Client: The target is a bacterial DUF3846 domain-containing protein: MKEEKIKVLALLPMELPKEIELDNTLEAMQKFVGGLIECITLSDTGSAVTLVCNDEGKLLGLPLNRPLWDGADVLAGPGFLAGCDNEGNLTSLPQSAMDFYKEKFRAFIIEI

The starting binder is a nanobody, numbered sequentially along its chain: QVQLQESGGGLVQAGGSLRLSCTTSGFTRSILALSWFRQAPGEEREFVGEIRTVSGSTRYADSVKGRFTISRDNAKNTFYLQMNSLKTEDTAVYYCARLLFPIGGAEDPEYYHPWGQGTQVTVSS

Folding the sequences together gives this model.
Amino acid sequence: MKEEKIKVLALLPMELPKEIELDNTLEAMQKFVGGLIECITLSDTGSAVTLVCNDEGKLLGLPLNRPLWDGADVLAGPGFLAGCDNEGNLTSLPQSAMDFYKEKFRAFIIEI
Amino acid sequence: QVQLQESGGGLVQAGGSLRLSCTTSGFTRSILALSWFRQAPGEEREFVGEIRTVSGSTRYADSVKGRFTISRDNAKNTFYLQMNSLKTEDTAVYYCARLLFPIGGAEDPEYYHPWGQGTQVTVSS
């Protein structure tokens, strides 16, 4: 059964990571990122974690957020981290992943 | 830009087989899942089947189970729909689409973007 609301780690340009609650709907997620979403798997913690971000963030020129994969790519615009269940639904981010990524993403790209 | 292009459609006799291809381009990151849909004239797009790219797991609409199989090539840029034991009811334009919103049992077309332009499959009696 799908969670109606999920606890996620919000990553906003020029802001520290923040735990927030988000409706587990396409509409809420697209509103959060400012457009069509893209889902990217991160595996730093040994468990799959999903980064949800704007599908066209770099093309739209959205503010740069954080480097990904030691700088091989970059997150542009708002995004958030969520968990994923065996049925393919997004879930609340496990607390261990929440704590890990709060630290990993404390530094953000500074634009002048 | 992420783009999808279907090919392999055509005319085939009932009971026959056909393999459709969906070629992906412009992907800089992994696709979580790819699905096939079909649309007969005057109908809404109907879910046919899905492949989850990391696990390789597949699922199918009841109307095609046991007859259709989804797979992916070794280079990871082409997906296939193998259609066997075709029926006249399978006549439709077939589309591939990337899952946009991760939800279990995602069969609503609104959860998918982008879409290919479609390839016609016609099954004659």

Consultant: All structures and binding effects here are predicted from computer models, not measured.

Client: Binder Phe101, in CDR3, rests against target Thr25, Leu26 and Met29. Is the binder improved by F101E?

Consultant: It appears not; predicted binding worsens. The variant has no reliable pose, but a charged carboxylate probably suits this largely nonpolar patch poorly.

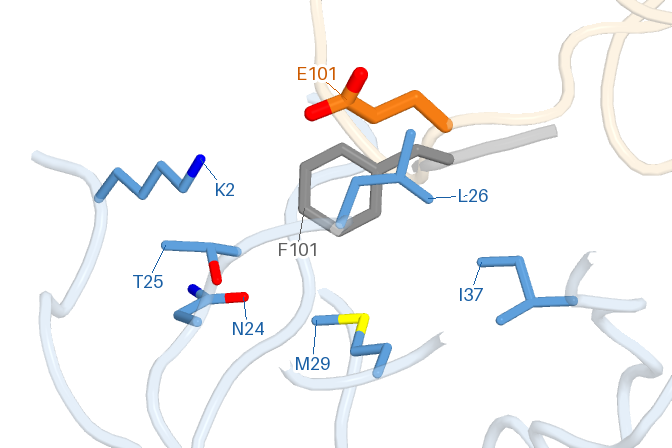
F101E near target Thr25, Leu26 and Met29, with the old side chain gray, the new one orange and target residues blue. Only one of the repeated predictions is pictured each time, with dashes for its possible hydrogen bonds; the description keeps to bonds found in a majority of the models.

Client: Binder Arg98, in CDR3, forms a salt bridge with target Asp55. Is R98Y predicted to improve on the start?

Consultant: No, it is a step backward, and its placement is uncertain. Neutral tyrosine cannot replace the charge pairing, which may explain the loss.

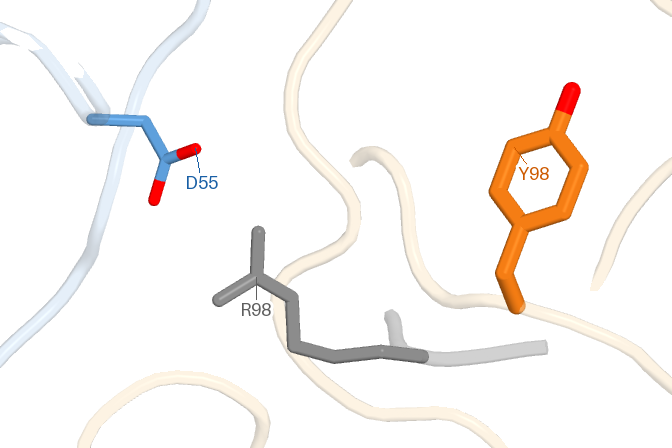
R98Y beside target Asp55.

Client: Binder Tyr111, in CDR3, lies against target Leu26. Describe the change in predicted affinity from Y111R.

Consultant: Predicted affinity falls, and no dependable pose emerges. An aromatic ring probably covers leucine better than a charged side chain does.

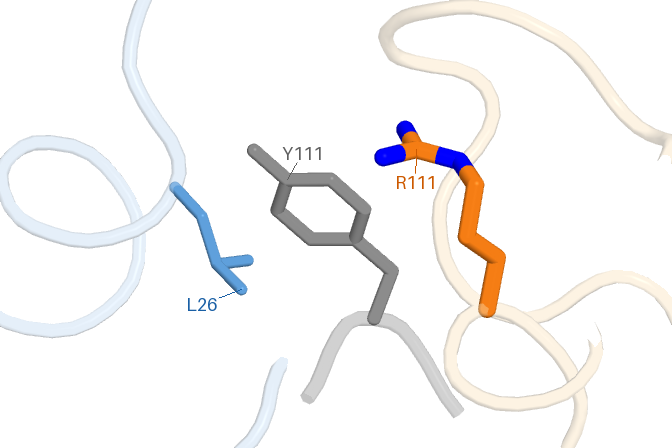
Y111R beside target Leu26.

Client: Binder Arg29, in CDR1, touches target Glu38 and Ile40, forms salt bridges with Glu38 and Asp73, and hydrogen-bonds to the Val74 backbone, though positive Lys58 is close. Would you expect R29T to help?

Consultant: No, it should hinder engagement. The new contacts are uncertain, but short, neutral threonine presumably cannot span those acidic residues.

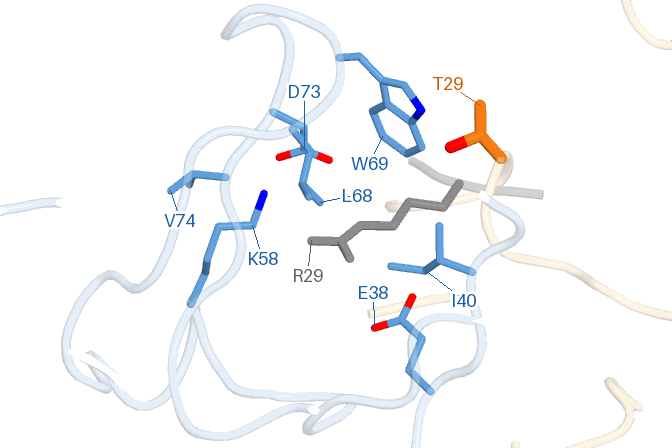
R29T near target Glu38, Ile40 and Asp73.

Client: Binder Pro102, in CDR3, nestles against target Cys39 and Leu90. Does P102Y improve the binder?

Consultant: It appears not; modelled binding worsens, with no convincing pose. Tyrosine may be too bulky, and it removes proline's restraint on the loop.

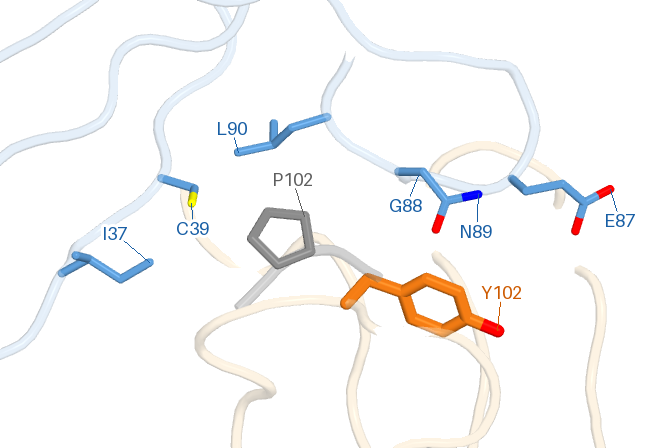
P102Y near target Cys39 and Leu90.

Client: Is R29N, replacing the binder arginine that bridges target Glu38 and Asp73, a predicted improvement?

Consultant: No, it ranks below the start and cannot be placed reliably. Asparagine can hydrogen-bond, but probably lacks the reach or charge this arrangement needs.

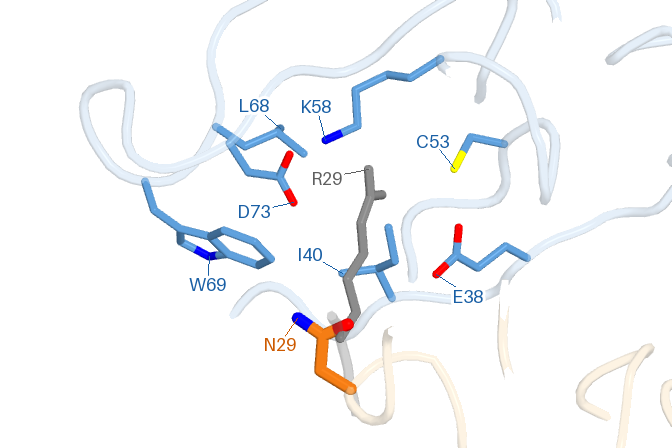
R29N laid onto the earlier design's pose, near target Glu38, Ile40 and Asp73.

Client: R29Y puts a ring where that arginine meets target Glu38, Ile40 and Asp73. How does predicted affinity change?

Consultant: It falls, and the pose is unresolved. Size alone seems no substitute for arginine in the starting design.

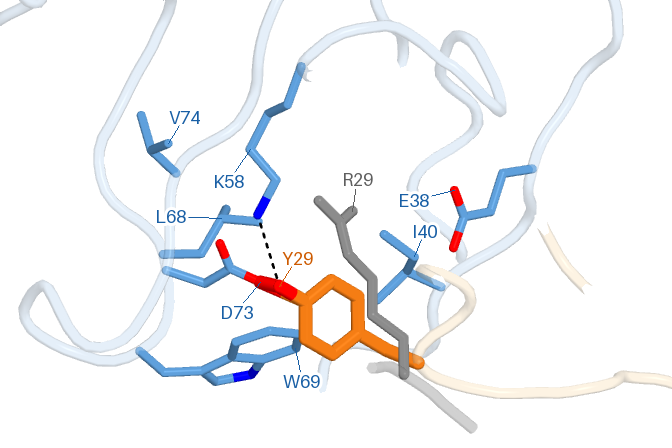
R29Y near target Glu38, Ile40 and Asp73.

Client: Binder Leu32, in CDR1, only grazes target Cys39 and Thr41. Would you expect L32F to help?

Consultant: No, it should hinder binding. Without a trustworthy pose the cause is unclear, though a rigid ring may not fit here.

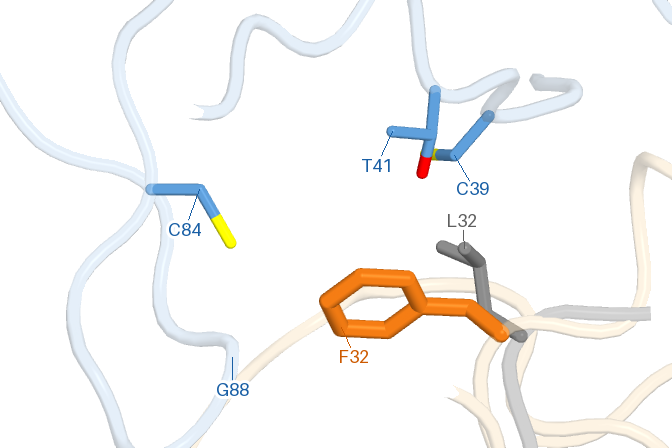
L32F near target Cys39 and Thr41.

Client: Binder Leu100, in CDR3, contacts target Leu36 and Ile37. Is the binder improved by L100I?

Consultant: It appears so; predicted binding strengthens, making this the best design so far. Ile100 keeps only the Ile37 contact, while binder Phe27 gains packing against target Glu38, Ile40 and Trp69. Binder Arg29 loses both salt bridges, but also its unfavorable closeness to target Lys58. Isoleucine branches nearer the backbone and may shift how the nanobody sits, so the benefit could be indirect.

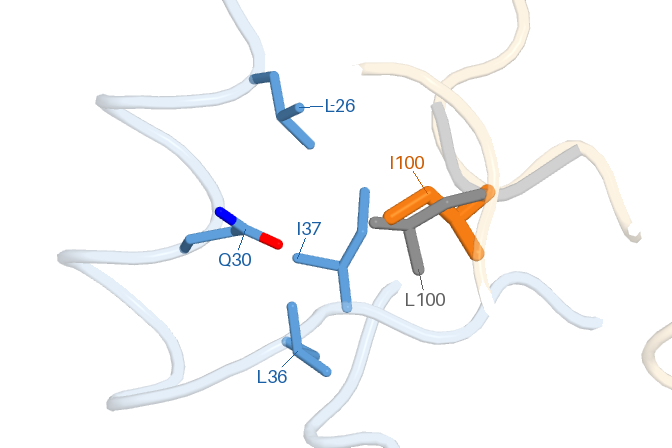
L100I near target Leu36 and Ile37.

Client: With L100I carried forward, binder Leu32 sits against target Cys39. Is adding L32I a predicted improvement?

Consultant: Yes, and L32I/L100I becomes the best design so far. Ile32 also meets Cys39, so the contacts do not explain the gain; its shape may simply fit that strand better.

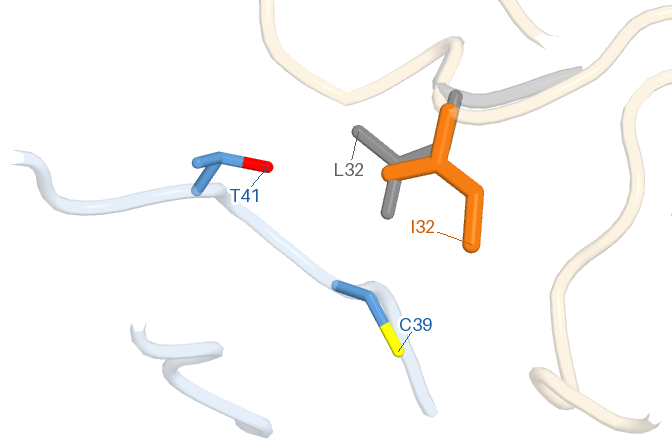
L32I near target Cys39 and Thr41.

Client: Binder Arg29 now leans on target Trp69. Describe the effect of R29M on predicted affinity.

Consultant: It holds about steady, so Arg29 stays. Met29 also lies against Trp69. With the salt bridges already gone, a long, flexible side chain may be enough.

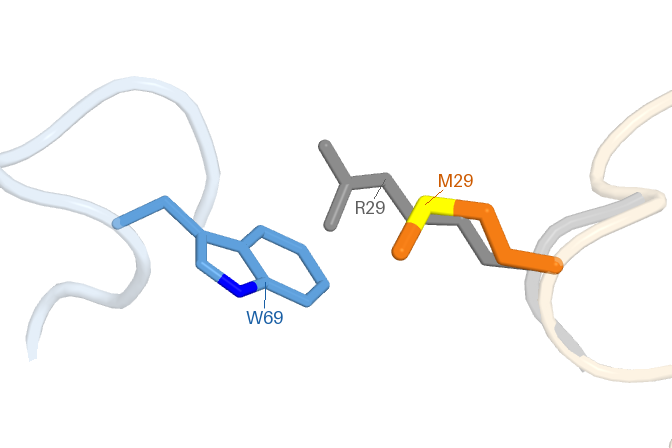
R29M beside target Trp69.

Client: Binder His113, in CDR3, touches target Leu36. Would you expect H113W to aid engagement?

Consultant: No, it should hinder it greatly. Trp113 still reaches Leu36, and binder Arg29 regains its bridge to target Asp73. However, binder Phe27 and Ser30 lose their packing against target Glu38, and Phe27 also leaves target Ile40. The larger ring may tilt the binder at CDR1's expense.

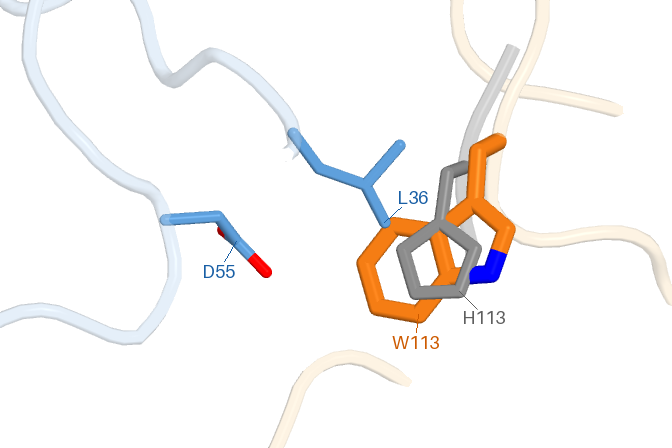
H113W near target Leu36 and Asp55.

Client: In the best design so far, Phe101 covers target Asn24, Thr25, Leu26 and Met29. Does F101S improve the binder?

Consultant: It appears not; predicted binding worsens sharply, with no credible pose. Serine is probably too small and polar to cover this patch.

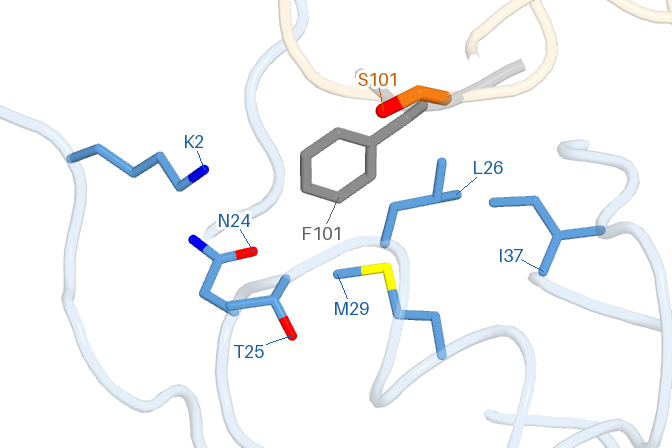
F101S near target Asn24, Thr25, Leu26 and Met29.

Client: F101Y adds a hydroxyl to the ring on that same patch. Is it predicted to beat the best design so far?

Consultant: Yes, it is an improvement and is carried forward. Tyr101 packs against target Thr25, Leu26, Met29 and Leu90, and hydrogen-bonds to Lys2, Asn24 and the backbone of Asn24 and Thr25. The likely advantage is keeping the aromatic cover while satisfying polar groups at its rim.

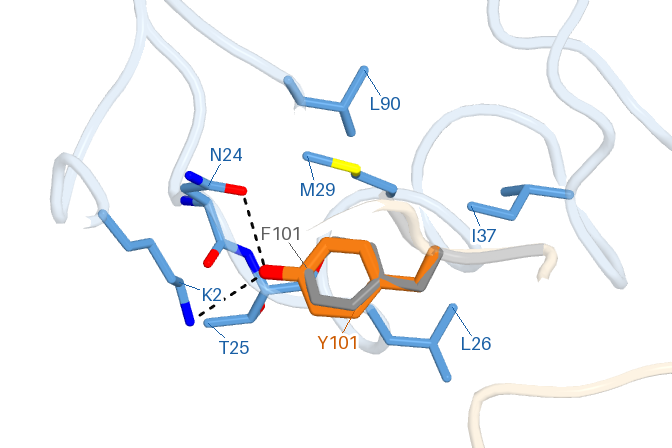
F101Y among target Lys2, Asn24, Thr25, Leu26, Met29 and Leu90.

Client: Binder Val54, in CDR2, just brushes target Thr41 and Asn86. What happens to predicted affinity with V54P?

Consultant: It stays roughly level, so Val54 remains. Pro54 skims target Asn86, Glu87 and Gly88, while binder Gln1 picks up target Leu59 and binder Ile32 reaches target Gly88. Position 54 seems too peripheral for this mutation to matter.

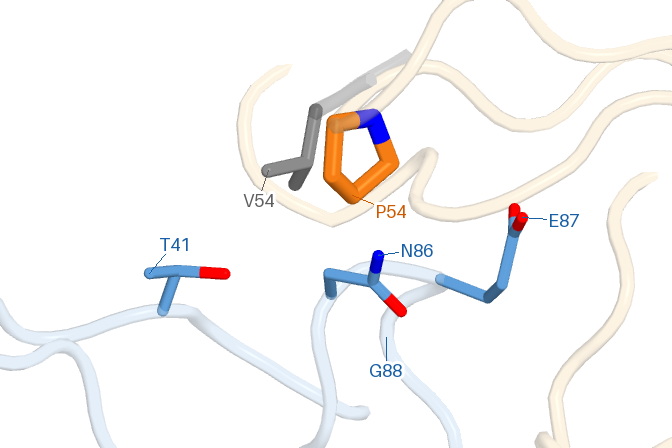
V54P near target Thr41, Asn86, Glu87 and Gly88.

Client: H113G removes the binder side chain resting on target Leu36. Would you expect that to help?

Consultant: No, it should hinder binding severely. Gly113 makes no lasting target contact, although binder Ile32 gains one with target Gly88. Lost packing and a looser loop may both contribute. Taken with H113W, this suggests a preference for intermediate size.

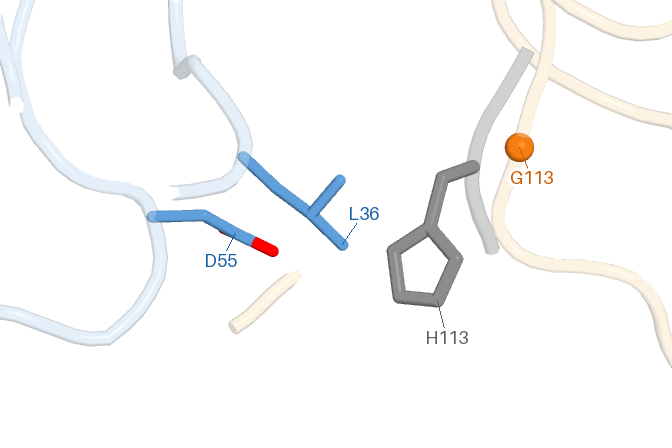
H113G near target Leu36 and Asp55.

Client: Binder Pro102 touches target Cys39 and Leu90, and now shares a backbone hydrogen bond with Leu90. Is the binder improved by P102M?

Consultant: It appears not; computed binding is far worse. Met102 keeps those contacts and adds target Thr50 and Cys84. Binder Gln1 meets target Leu59, and binder Ile103 gains a backbone hydrogen bond with target Gly88. But in CDR2, Arg52 loses its hydrogen bonds to target Asn89 and the Glu87 backbone, and binder Ser55 loses its bond to Glu87. Those losses, along with proline's rigidity, may outweigh the extra packing.

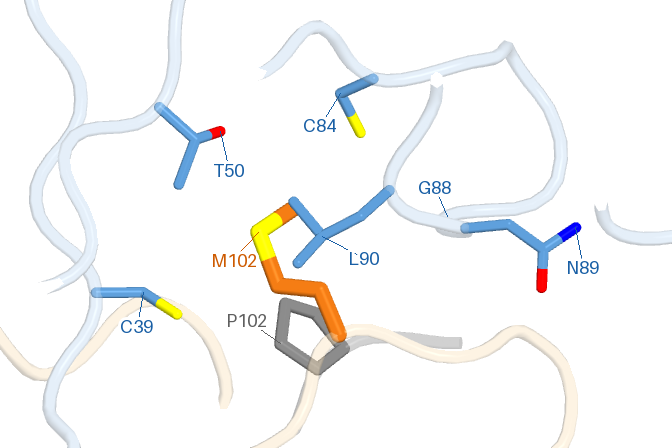
P102M near target Cys39, Thr50, Cys84 and Leu90.

Client: P102V swaps that proline, against target Cys39 and Leu90, for a residue of similar size. Is it a predicted improvement?

Consultant: No, a large step backward. Val102 contacts target Gly88 and Asn89 instead, and the backbone bond to Leu90 is gone. Since tyrosine, methionine and valine all fare worse, proline's backbone geometry probably matters more than its size.

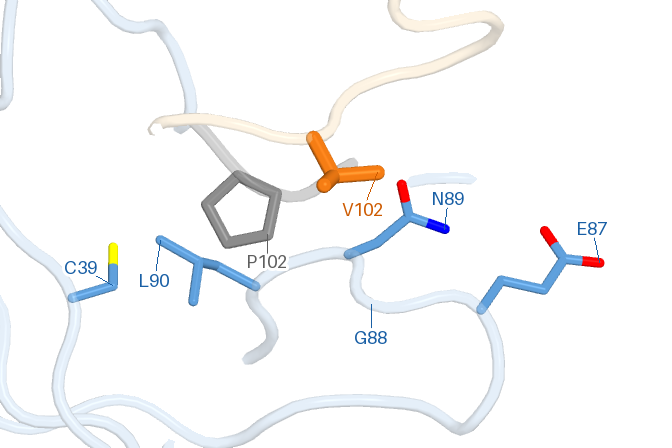
P102V near target Cys39, Gly88, Asn89 and Leu90.

Client: Binder Arg98 now pairs with both Glu38 and Asp55 on the target. Describe the change in predicted affinity from R98P.

Consultant: It falls steeply, leaving no reliable pose. Proline may distort the loop and, like tyrosine, offers these acids no positive charge.

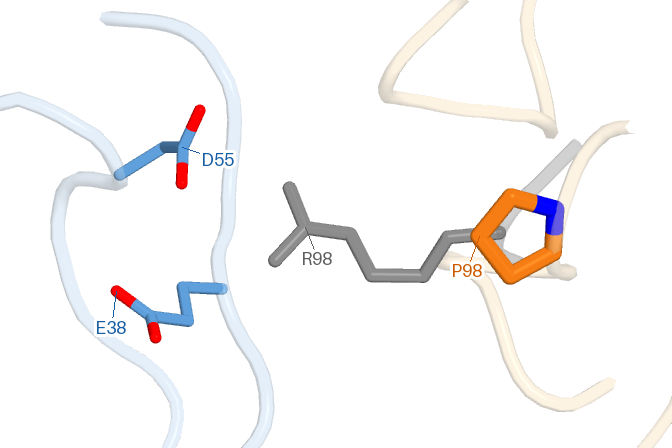
R98P near target Glu38 and Asp55.

Client: Which design ranks best overall?

Consultant: L32I/L100I/F101Y has a confidently modelled interface and is predicted to bind far better than the start: QVQLQESGGGLVQAGGSLRLSCTTSGFTRSIIALSWFRQAPGEEREFVGEIRTVSGSTRYADSVKGRFTISRDNAKNTFYLQMNSLKTEDTAVYYCARLIYPIGGAEDPEYYHPWGQGTQVTVSS

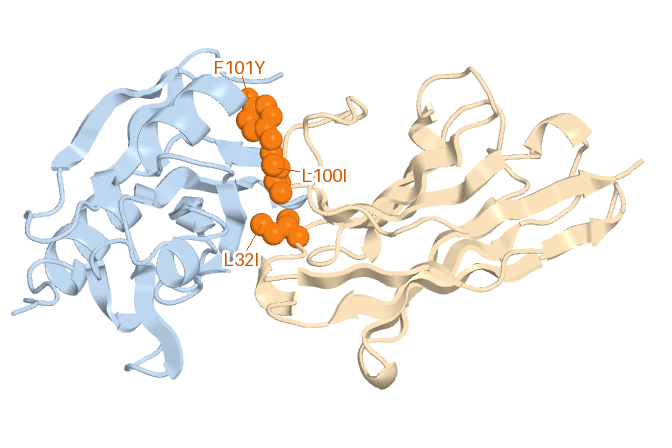
The whole final complex, with the target pale blue, the binder pale orange and the side chains of L32I/L100I/F101Y as orange spheres.

Client: What does this target want from a binder?

Consultant: The predictions favor an interface led by CDR3. It pairs positive Arg98 with target Glu38 and Asp55, and branched Ile100 with target Ile37. Binder Tyr101 supplies a ring for target Leu26 and Met29 and a hydroxyl for Lys2 and Asn24. The loop also favors rigid Pro102 against target Cys39 and Leu90, aromatic Tyr111 on target Leu26, and medium-sized His113 on target Leu36.

In CDR1, the favored arrangement has compact Ile32 on target Cys39 and aromatic Phe27 across target Glu38, Ile40 and Trp69. CDR2 adds hydrogen bonds from Arg52, Ser55 and Ser57 to the target's Glu87 region. Binder position 54 tolerates proline, and position 29 accepts methionine once it rests on target Trp69, though threonine, asparagine and tyrosine fare worse in the starting design.

The predictions argue against removing the binder's charge at 98, its rings at 101 and 111 or its proline at 102, and against phenylalanine at 32 or either extreme of size at 113. They favor small refinements of shape and polarity that preserve the neighboring loops' fit.